Researcher: What stands out at this site is a phenylalanine on a target strand, with several binder side chains gathered over it. The target is a putative gamma-glutamylcyclotransferase from Penicillium, and the binder is a small three-helix protein.
Target: MNRAQPGPMARKFIKANLEAPQKDQPPLDSLYSEVDWSYYPFQSQYYFFYGSLMDPATLARVLQLPEAPRLRPAKVIGYHTELWGPYPALLDGPPLHSVEGFACEILQKKHSDLLQAYETVAYCLKPCFIDLLDGVHGVETVEGATFIWDGDRTELRDGDFNLKHYLREQSLERLD
Starting binder: MKKFDGISKEDQEEFKQALETLMSSGDVTQENIFKLIKFFKKEIGEKVSIKDLEKYLLLIFEER

Modelled complex:
């Protein structure tokens, strides 16, 4: 330990966020459940896509829109991808490792619900910071959300997702 | 190491102390990093951006 004691902001953070609540403690009341740190209410924000939803036609179909909202080139940092069959899965990764993809602003809860249904229970929506790469004044960092792998890690394999390859394989499967 | 603009030396030190606690506990997850940055953005206020905190965090990891 390089210092005798952390400063007051650091101590406040550690107490509030790193000291786990008692695991066997039952919920005290409805107010306590509203402070659940895993809760993520809808808000208008960017969503980061790194799989099939990077395809505008797929995104439009999933959102039930005549055309996709604007997809902006983007990246997230500290993540890593693996493969669940033909699908990519986003996981915690080395802190300096980035994953490139696209981001789209989602303005309505119904569209968030459609995205969550499309990803199913194998993924969960989690908050993240997104770097938007097409900013006029350089990289723009925004608050948003992305779909994190929430399934069985043993079903994942090493590999990289390529959208063009994925779409080509989908077409070939339908022809045969 | 170049001084980091937009975050006071005192606030940088506090941020680093909190991050080092995450690292020593083995709890460097993206969920905890998100919480860390959001917390310090709120406590420091409008003088610092999320981007500034993210850049400083990355500098800390680059030094390791």
């Amino acid at each position: 330990m390089n210092r005798a004691q952390p400063g007051p902001m650091a101590r406040k953070f550690i107490k509030a966020n790193l000291e786990a609540p008692q695991k066997d403690q039952p919920p005290l009341d409805s107010l306590y459940s509203e402070v659940d740190w895993s809760y993520y209410p809808f808000q208008s924000q960017y969503y980061f896509f790194y799989g099939s939803l990077m395809d505008p036609a797929t995104l439009a179909r999933v959102l039930q829109l005549p055309e996709a909202p604007r997809l902006r080139p983007a990246k997230v940092i500290g993540y890593h991808t693996e493969l669940w069959g033909p699908y990519p899965a986003l996981l915690d990764g080395p802190p300096l490792h980035s994953v490139e993809g696209f981001a789209c602003e989602i303005l309505q809860k119904k569209h968030s619900d459609l995205l969550q249904a499309y990803e199913t229970v194998a993924y969960c929506l989690k908050p993240c910071f997104i770097d938007l790469l097409d900013g006029v004044h350089g990289v723009e960092t925004v608050e948003g959300a992305t779909f994190i792998w929430d399934g069985d890690r043993t079903e994942l394999r090493d590999g990289d997702f390529n959208l063009k390859h994925y779409l080509r394989e989908q077409s070939l499967e339908r022809l045969d | 190491m170049k001084k980091f603009d937009g975050i006071s030396k005192e606030d940088q030190e506090e941020f680093k102390q909190a991050l080092e606690t995450l690292m020593s506990s083995g709890d460097v997850t993206q969920e905890n990093i998100f919480k860390l940055i959001k917390f310090f953005k709120k406590e420091i206020g409008e003088k610092v951006s999320i981007k500034d905190l993210e850049k400083y965090l990355l500098l800390i990891f680059e030094e390791r």
That phenylalanine is F129. What surrounds it?

Modeller: The binder's F34, I37, K38 and I50 all meet F129. Binder helices 1 and 2 also cover a target helix running from M9 to L18, and helix 3 reaches I77, P95 and L96. Every structure and binding effect we discuss is computed, not measured at a bench, so whether any design really binds is unknown. The starting binder is our first template.

Researcher: The first mutant carries Q17K, F39R, L58N and F61I. In the template, Q17 on helix 1 touches P6 and its side chain hydrogen-bonds to the backbone of G7. F39 on helix 2 covers K12 and F13. On helix 3, L58 meets I77 and L96, and F61 meets P95 and L96. How does it fare?

Modeller: It scores far below the template, which stays. The binder shifts its pose. K17 and R39 have no steady target contact, N58 keeps only L96, and I61 keeps only P95. Polar or charged chains probably suit these greasy contacts poorly, but the four mutations can't be separated.

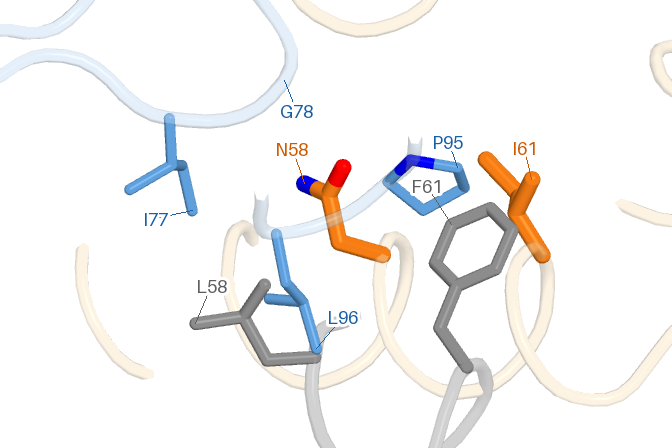
Close-up of L58N and F61I, with old side chains gray, new ones orange, and the target's I77, G78, P95 and L96 blue. Only one of the repeated predictions is pictured each time, with dashes for its possible hydrogen bonds; the discussion ignores those that don't recur across predictions.

Researcher: Next is Q30V alone. Q30 starts helix 2, lies against G78, Y79 and D92, and bonds to the backbone of G78 through its side chain. Its own backbone also bonds to D92. What does valine do?

Modeller: The mutant ranks worse, so the template is unchanged. V30 still lies against all three residues and keeps the backbone bond to D92, but the side-chain bond to G78 is gone. Valine has no polar group to replace it, which is the likely cost.

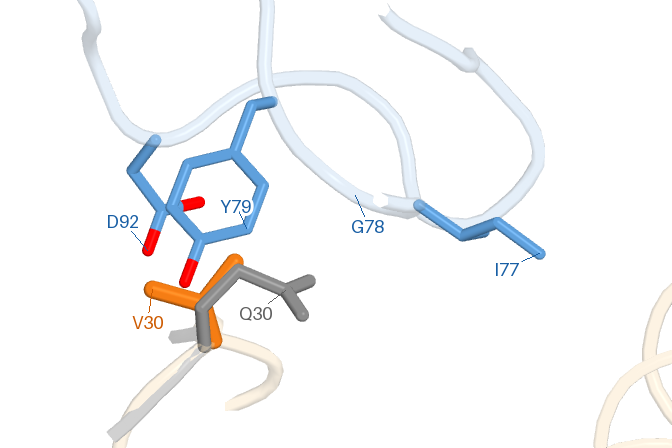
Close-up of Q30V with the target's I77, G78, Y79 and D92.

Researcher: Now F34I, L36K, I37P and K38F, all on helix 2. F34 covers P127, C128, F129 and E143; L36 touches F13; I37 touches F129; K38 touches F129 and forms a salt bridge with E143. What happens?

Modeller: This combination is predicted to be highly damaging, and the template stands. The model can't place the mutant reliably, so there are no new contacts to read. Proline tends to break helices, so I37P may contribute, though nothing here isolates it.

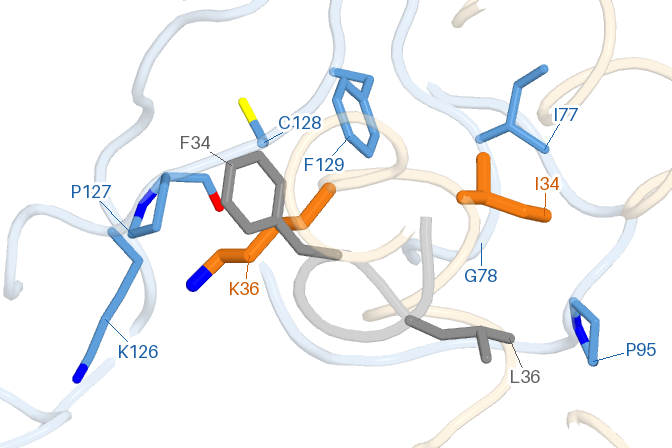
Close-up of F34I and L36K, laid onto the earlier design's pose, near the target's K126, P127, C128 and F129.

Researcher: The next mutant has E14D, F34W, F39Y and F40I. E14 on helix 1 touches G7, P8 and M9, and its side chain bonds to the backbone of M9 and A10. F34 and F39 are as before, and F40 rests on M9. Where does it rank?

Modeller: Far worse than the template, which we keep. D14 retains its backbone bonds and adds one to G7. W34 still reaches P127 and F129, and now meets the target's V35, W37 and Y40 too. Y39 holds K12 and F13 and adds M9, while I40 has only a marginal touch on M9. The contacts don't explain so large a drop; the weaker cover at position 40 is at most a partial reason.

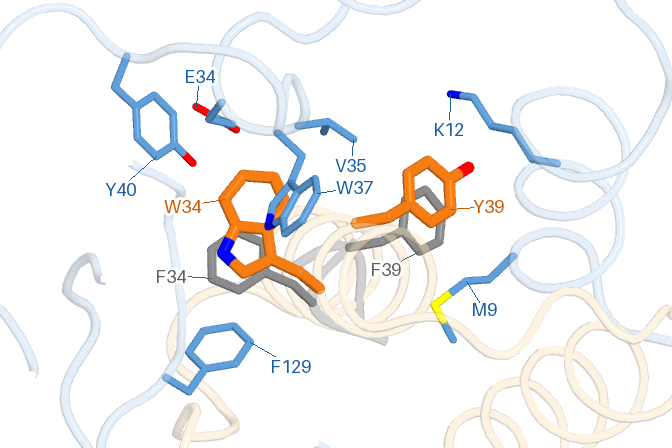
Close-up of F34W and F39Y with the target's M9, K12, W37, Y40 and F129.

Researcher: L22W comes alone. L22 on helix 1 sits against L18. Is there room for tryptophan?

Modeller: By the score, the mutant is greatly inferior, and the template holds. W22 still meets L18, but elsewhere Q30 loses D92 and F34 loses E143. Tryptophan is much bulkier than leucine, so it may disturb the fit around it.

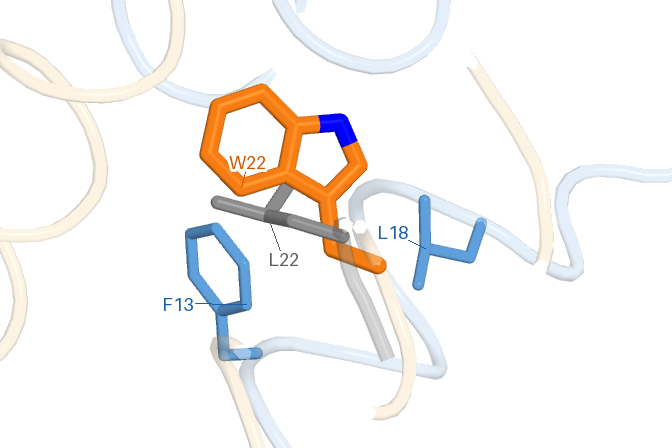
Close-up of L22W with the target's F13 and L18.

Researcher: What about F34K by itself? F34 covers P127, C128, F129 and E143.

Modeller: It is predicted to be severely damaging, so it isn't carried forward. No reliable pose comes back, and K34's contacts can't be read. A charged lysine is probably a poor stand-in for an aromatic ring on this largely greasy patch.

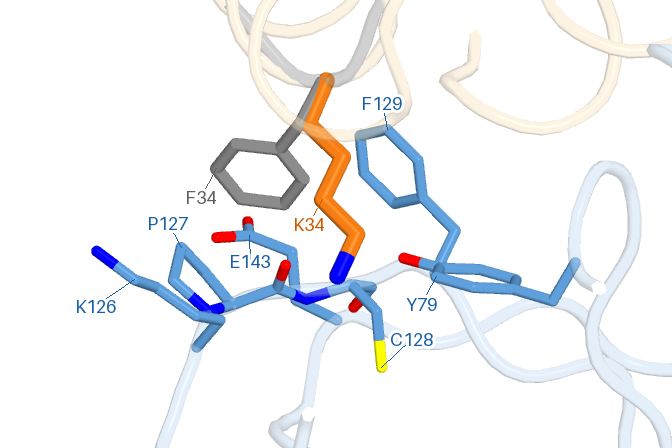
Close-up of F34K, laid onto the earlier design's pose, near the target's K126, P127, C128, F129 and E143.

Researcher: Then E13D, E14R, E54D and F61M. E13 has no steady target contact. E14 touches G7, P8 and M9 and bonds to the backbone of M9 and A10. E54 on helix 3 sits near D131, a like charge, and F61 meets P95 and L96. How does this set compare?

Modeller: The template ranks far better and remains in place. D13 still makes no steady contact, R14 keeps only M9, and M61 keeps only P95. D54 is still a negative charge beside D131. The thinner contacts at 14 and 61 are a plausible cause, but the mutations come together.

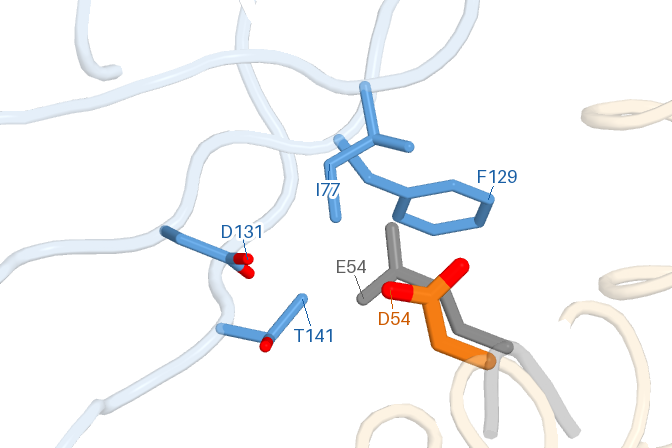
Close-up of E54D with the target's I77, F129, D131 and T141.

Researcher: S25R is another single mutation. S25, near the end of helix 1, has no steady target contact. Does arginine change anything?

Modeller: It is predicted to be advantageous: the mutant scores above the template and replaces it. R25 now lies against L18. Arginine's longer chain probably reaches a surface that serine is too short to cover.

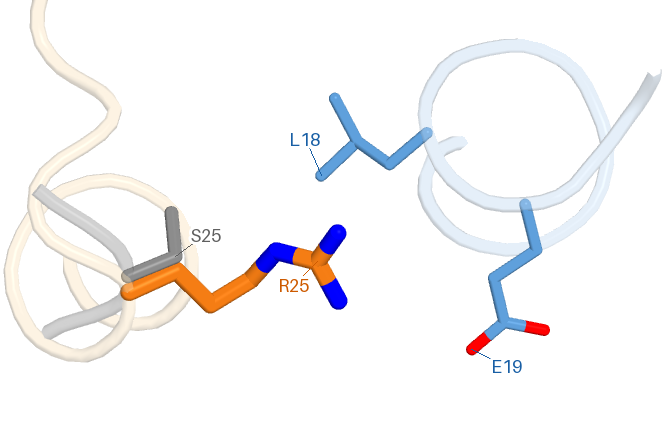
Close-up of S25R with the target's L18 and E19.

Researcher: With R25 in the template, the next mutant adds E14F, I44L, I50A and E54R. E14 now touches G7 and M9 and bonds to the backbone of M9 and A10. I44 rests on M9, and I50 on F129. E54 hydrogen-bonds to T141 but still faces D131's like charge. What is the result?

Modeller: The mutant ranks better and becomes the new template, with all four mutations carried forward. F14 keeps M9 without the polar bonds, L44 only grazes M9, and A50 still meets F129. R54 contacts F129 and T141 and forms a salt bridge with D131. Q17 loses P6 and G7, and R25 moves from L18 to I14. Replacing repulsion with attraction at D131 is a likely help, but the gain belongs to the set.

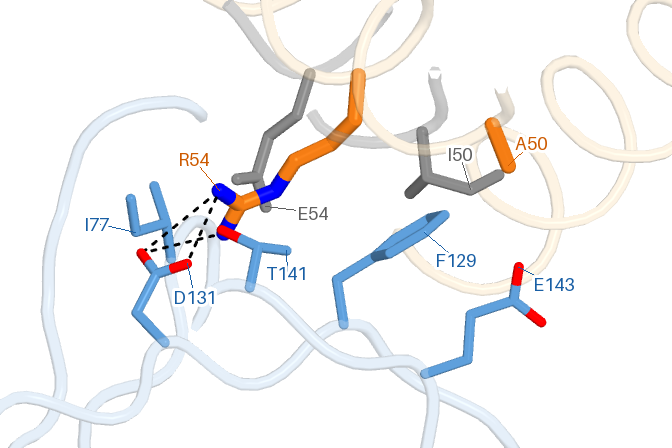
Close-up of I50A and E54R with the target's I77, F129, D131, T141 and E143.

Researcher: From there, try E13W, R25N, R54L and L58F. E13 has no steady contact, R25 touches I14, R54 has the contacts you just gave, and L58 touches I77. Where does that land?

Modeller: Far below the template, which is kept. The model has no dependable placement for the mutant, so its contacts stay unknown. R54L removes the charge that pairs with D131, a possible factor among the four.

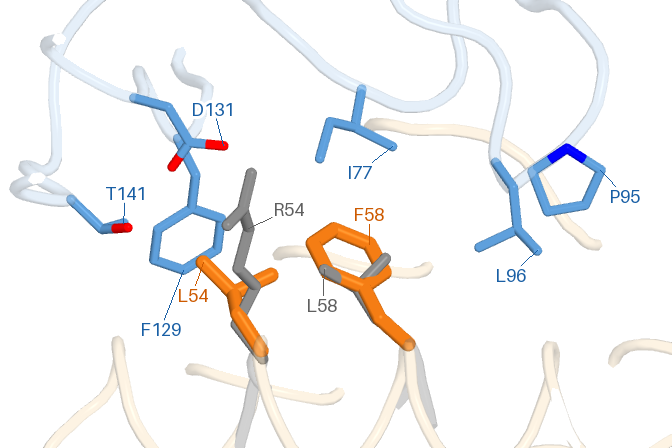
Close-up of R54L and L58F, laid onto the earlier design's pose, near the target's I77, L96, F129, D131 and T141.

Researcher: Another helix 2 set is E31T, I37L, F40R and L44M. E31 grazes K126, I37 touches F129, F40 rests on M9, and L44 grazes M9. Is it any better?

Modeller: No, it is strongly inferior by the score, and the template stays. T31 makes only a slight contact with D92, and L37 keeps F129. R40 and M44 have no steady target contact. Swapping an aromatic for a charged chain at 40 probably hurts the cover over M9, though the set doesn't prove it.

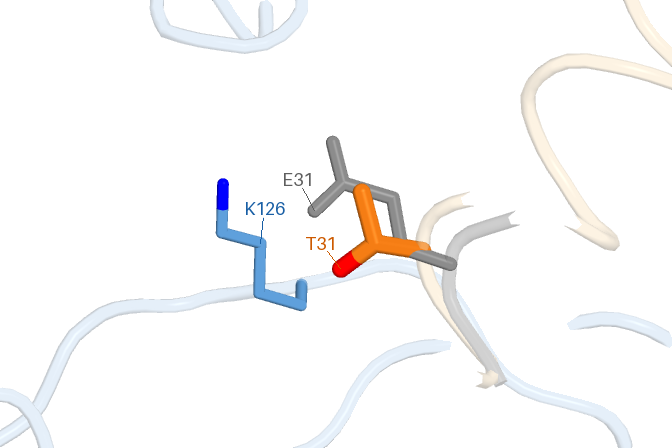
Close-up of E31T with the target's K126.

Researcher: Position 22 returns with L22F alone. In this template L22 touches F13 and L18. How does phenylalanine do?

Modeller: The mutant scores below the template, so leucine remains. F22 keeps both F13 and L18, but nearby A18 loses A10 and K35 loses F13. As with tryptophan earlier, the larger ring may crowd a spot that fits leucine.

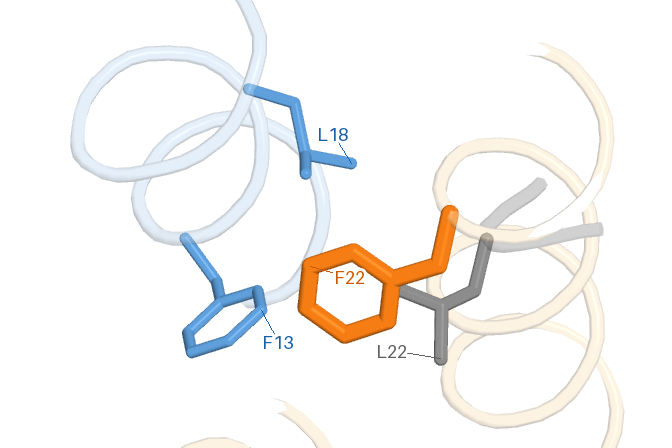
Close-up of L22F with the target's F13 and L18.

Researcher: L53I is next. L53 lies on helix 3 with no steady target contact. Does the change matter?

Modeller: It is predicted to be damaging, and the template is retained. I53 doesn't touch the target either. K51's side chain loses its bond to the backbone of T141, while F14 gains A10 and R25 gains L18. The contacts don't settle the cause; the different side-chain shape may affect packing inside the binder.

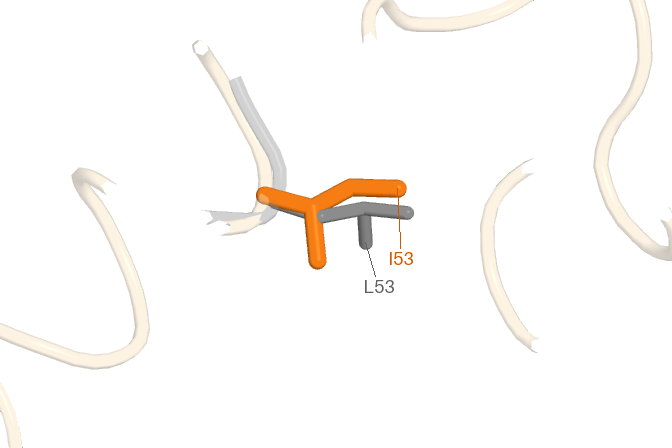
Close-up of L53I, with no target residue close enough to be drawn.

Researcher: Now F39L alone. F39 covers K12 and F13. Can a smaller greasy residue do the job?

Modeller: It ranks worse, so F39 stays in the template. The pose shifts: L39 meets M9, F13 and the target's Y32, but not K12. E43 also loses its salt bridge with K12. Leucine's smaller, non-aromatic side chain probably fills this place less well.

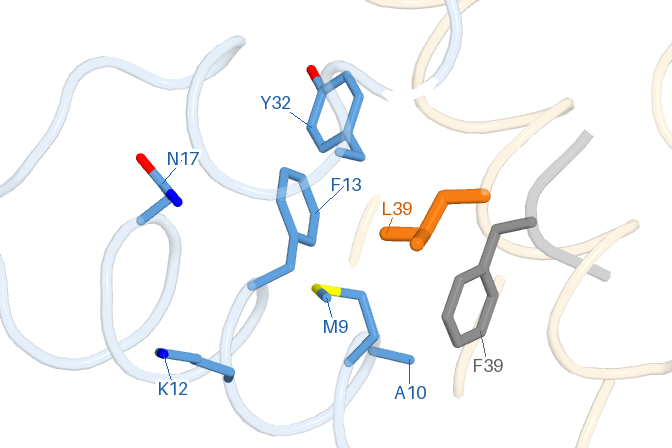
Close-up of F39L with the target's M9, K12, F13 and Y32.

Researcher: The next mutant combines A18H, Q30K, F40L and E62Y. A18 touches A10. Q30 lies against G78 and Y79, with its side chain bonded to G78's backbone and its own backbone bonded to D92. F40 rests on M9, and E62 on L96. What do the predictions say?

Modeller: They put it far below the template, which doesn't change. Again the pose is too uncertain to give contacts. Histidine is much larger than alanine and may not fit against A10, but any of the four could be responsible.

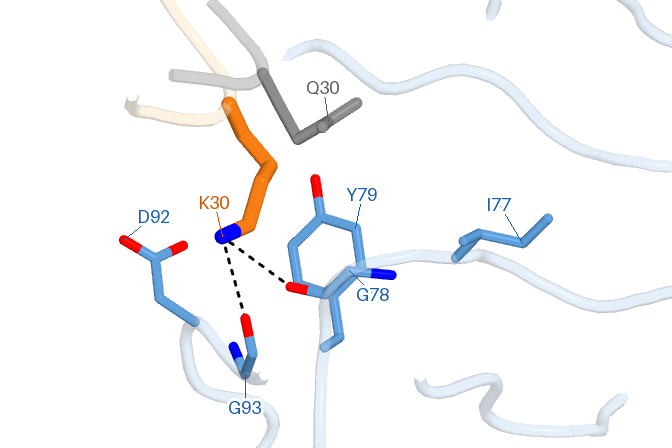
Close-up of Q30K with the target's I77, G78, Y79, D92 and G93.

Researcher: Then E31M, F40L, R54A and F61M. E31 grazes K126, F40 rests on M9, R54 touches F129 and T141 and pairs with D131, and F61 meets P95 and L96. How does it score?

Modeller: Much worse, so none of it is carried forward. The mutant has no trustworthy pose or contacts. R54A gives up the charge facing D131, which may matter, but the other changes arrive with it.

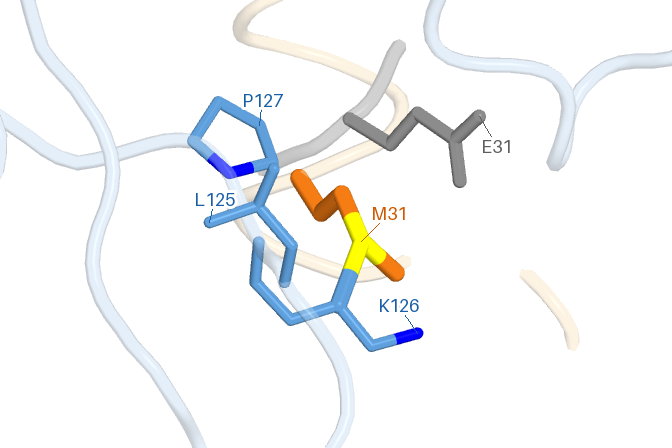
Close-up of E31M with the target's L125, K126 and P127.

Researcher: And D27E, in the loop after helix 1? D27 has no steady target contact.

Modeller: This one is tolerated: it ranks level with the template, which is kept as it is. E27 makes a faint contact with L18, and Q17 regains its side-chain bond to G7's backbone. The charge is unchanged and the residue sits at the edge, so a neutral result is unsurprising.

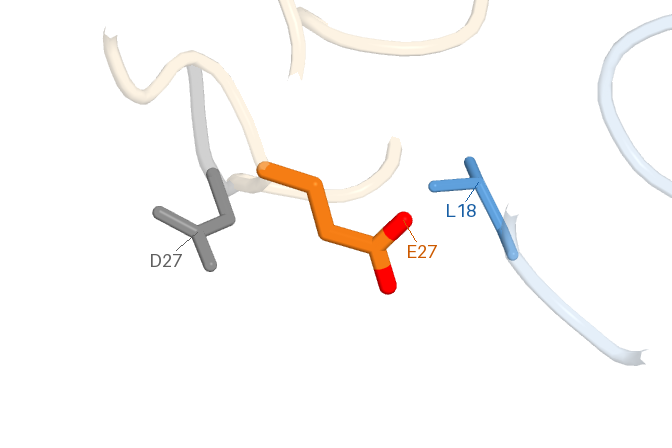
Close-up of D27E with the target's L18.

Researcher: Which design is the overall best?

Modeller: The current template, which is the starting binder with E14F, S25R, I44L, I50A and E54R. It is predicted to be far superior to the start.
Best design: MKKFDGISKEDQEFFKQALETLMSRGDVTQENIFKLIKFFKKELGEKVSAKDLRKYLLLIFEER

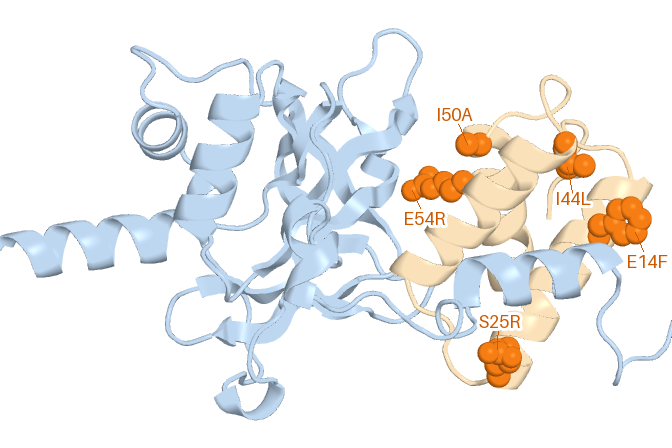
The whole final complex, with the target pale blue, the binder pale orange, and the side chains that differ from the start shown as orange spheres.

Researcher: So what does this target want from a binder?

Modeller: The predictions favor a greasy core edged with matched charges. Over P127, C128 and F129, keep F34 aromatic: lysine alone is highly damaging. Phenylalanine is the safer ring, since tryptophan appears only in a losing set. Over K12 and F13, F39 beats leucine directly. Against F13 and L18, L22 beats both larger aromatics.

Researcher: And the polar positions?

Modeller: Q30 should keep the side chain that bonds to G78's backbone; valine alone costs score. A long arginine at 25 helps by itself. At 54, facing D131, arginine is favored over a negative charge, but its gain comes in a set, and its losses to leucine and alanine do too. K38 with E143 and E43 with K12 are charge pairs worth keeping, though neither is tested alone.

Researcher: What should a designer avoid?

Modeller: Avoid proline within helix 2, and be wary of replacing F40, L58 or F61, whose substitutes appear only in losing sets. Position 14 is less clear: phenylalanine belongs to a winning set, while aspartate and arginine belong to losing ones. Residues off the interface need care too, since L53I is damaging and D27E is neutral.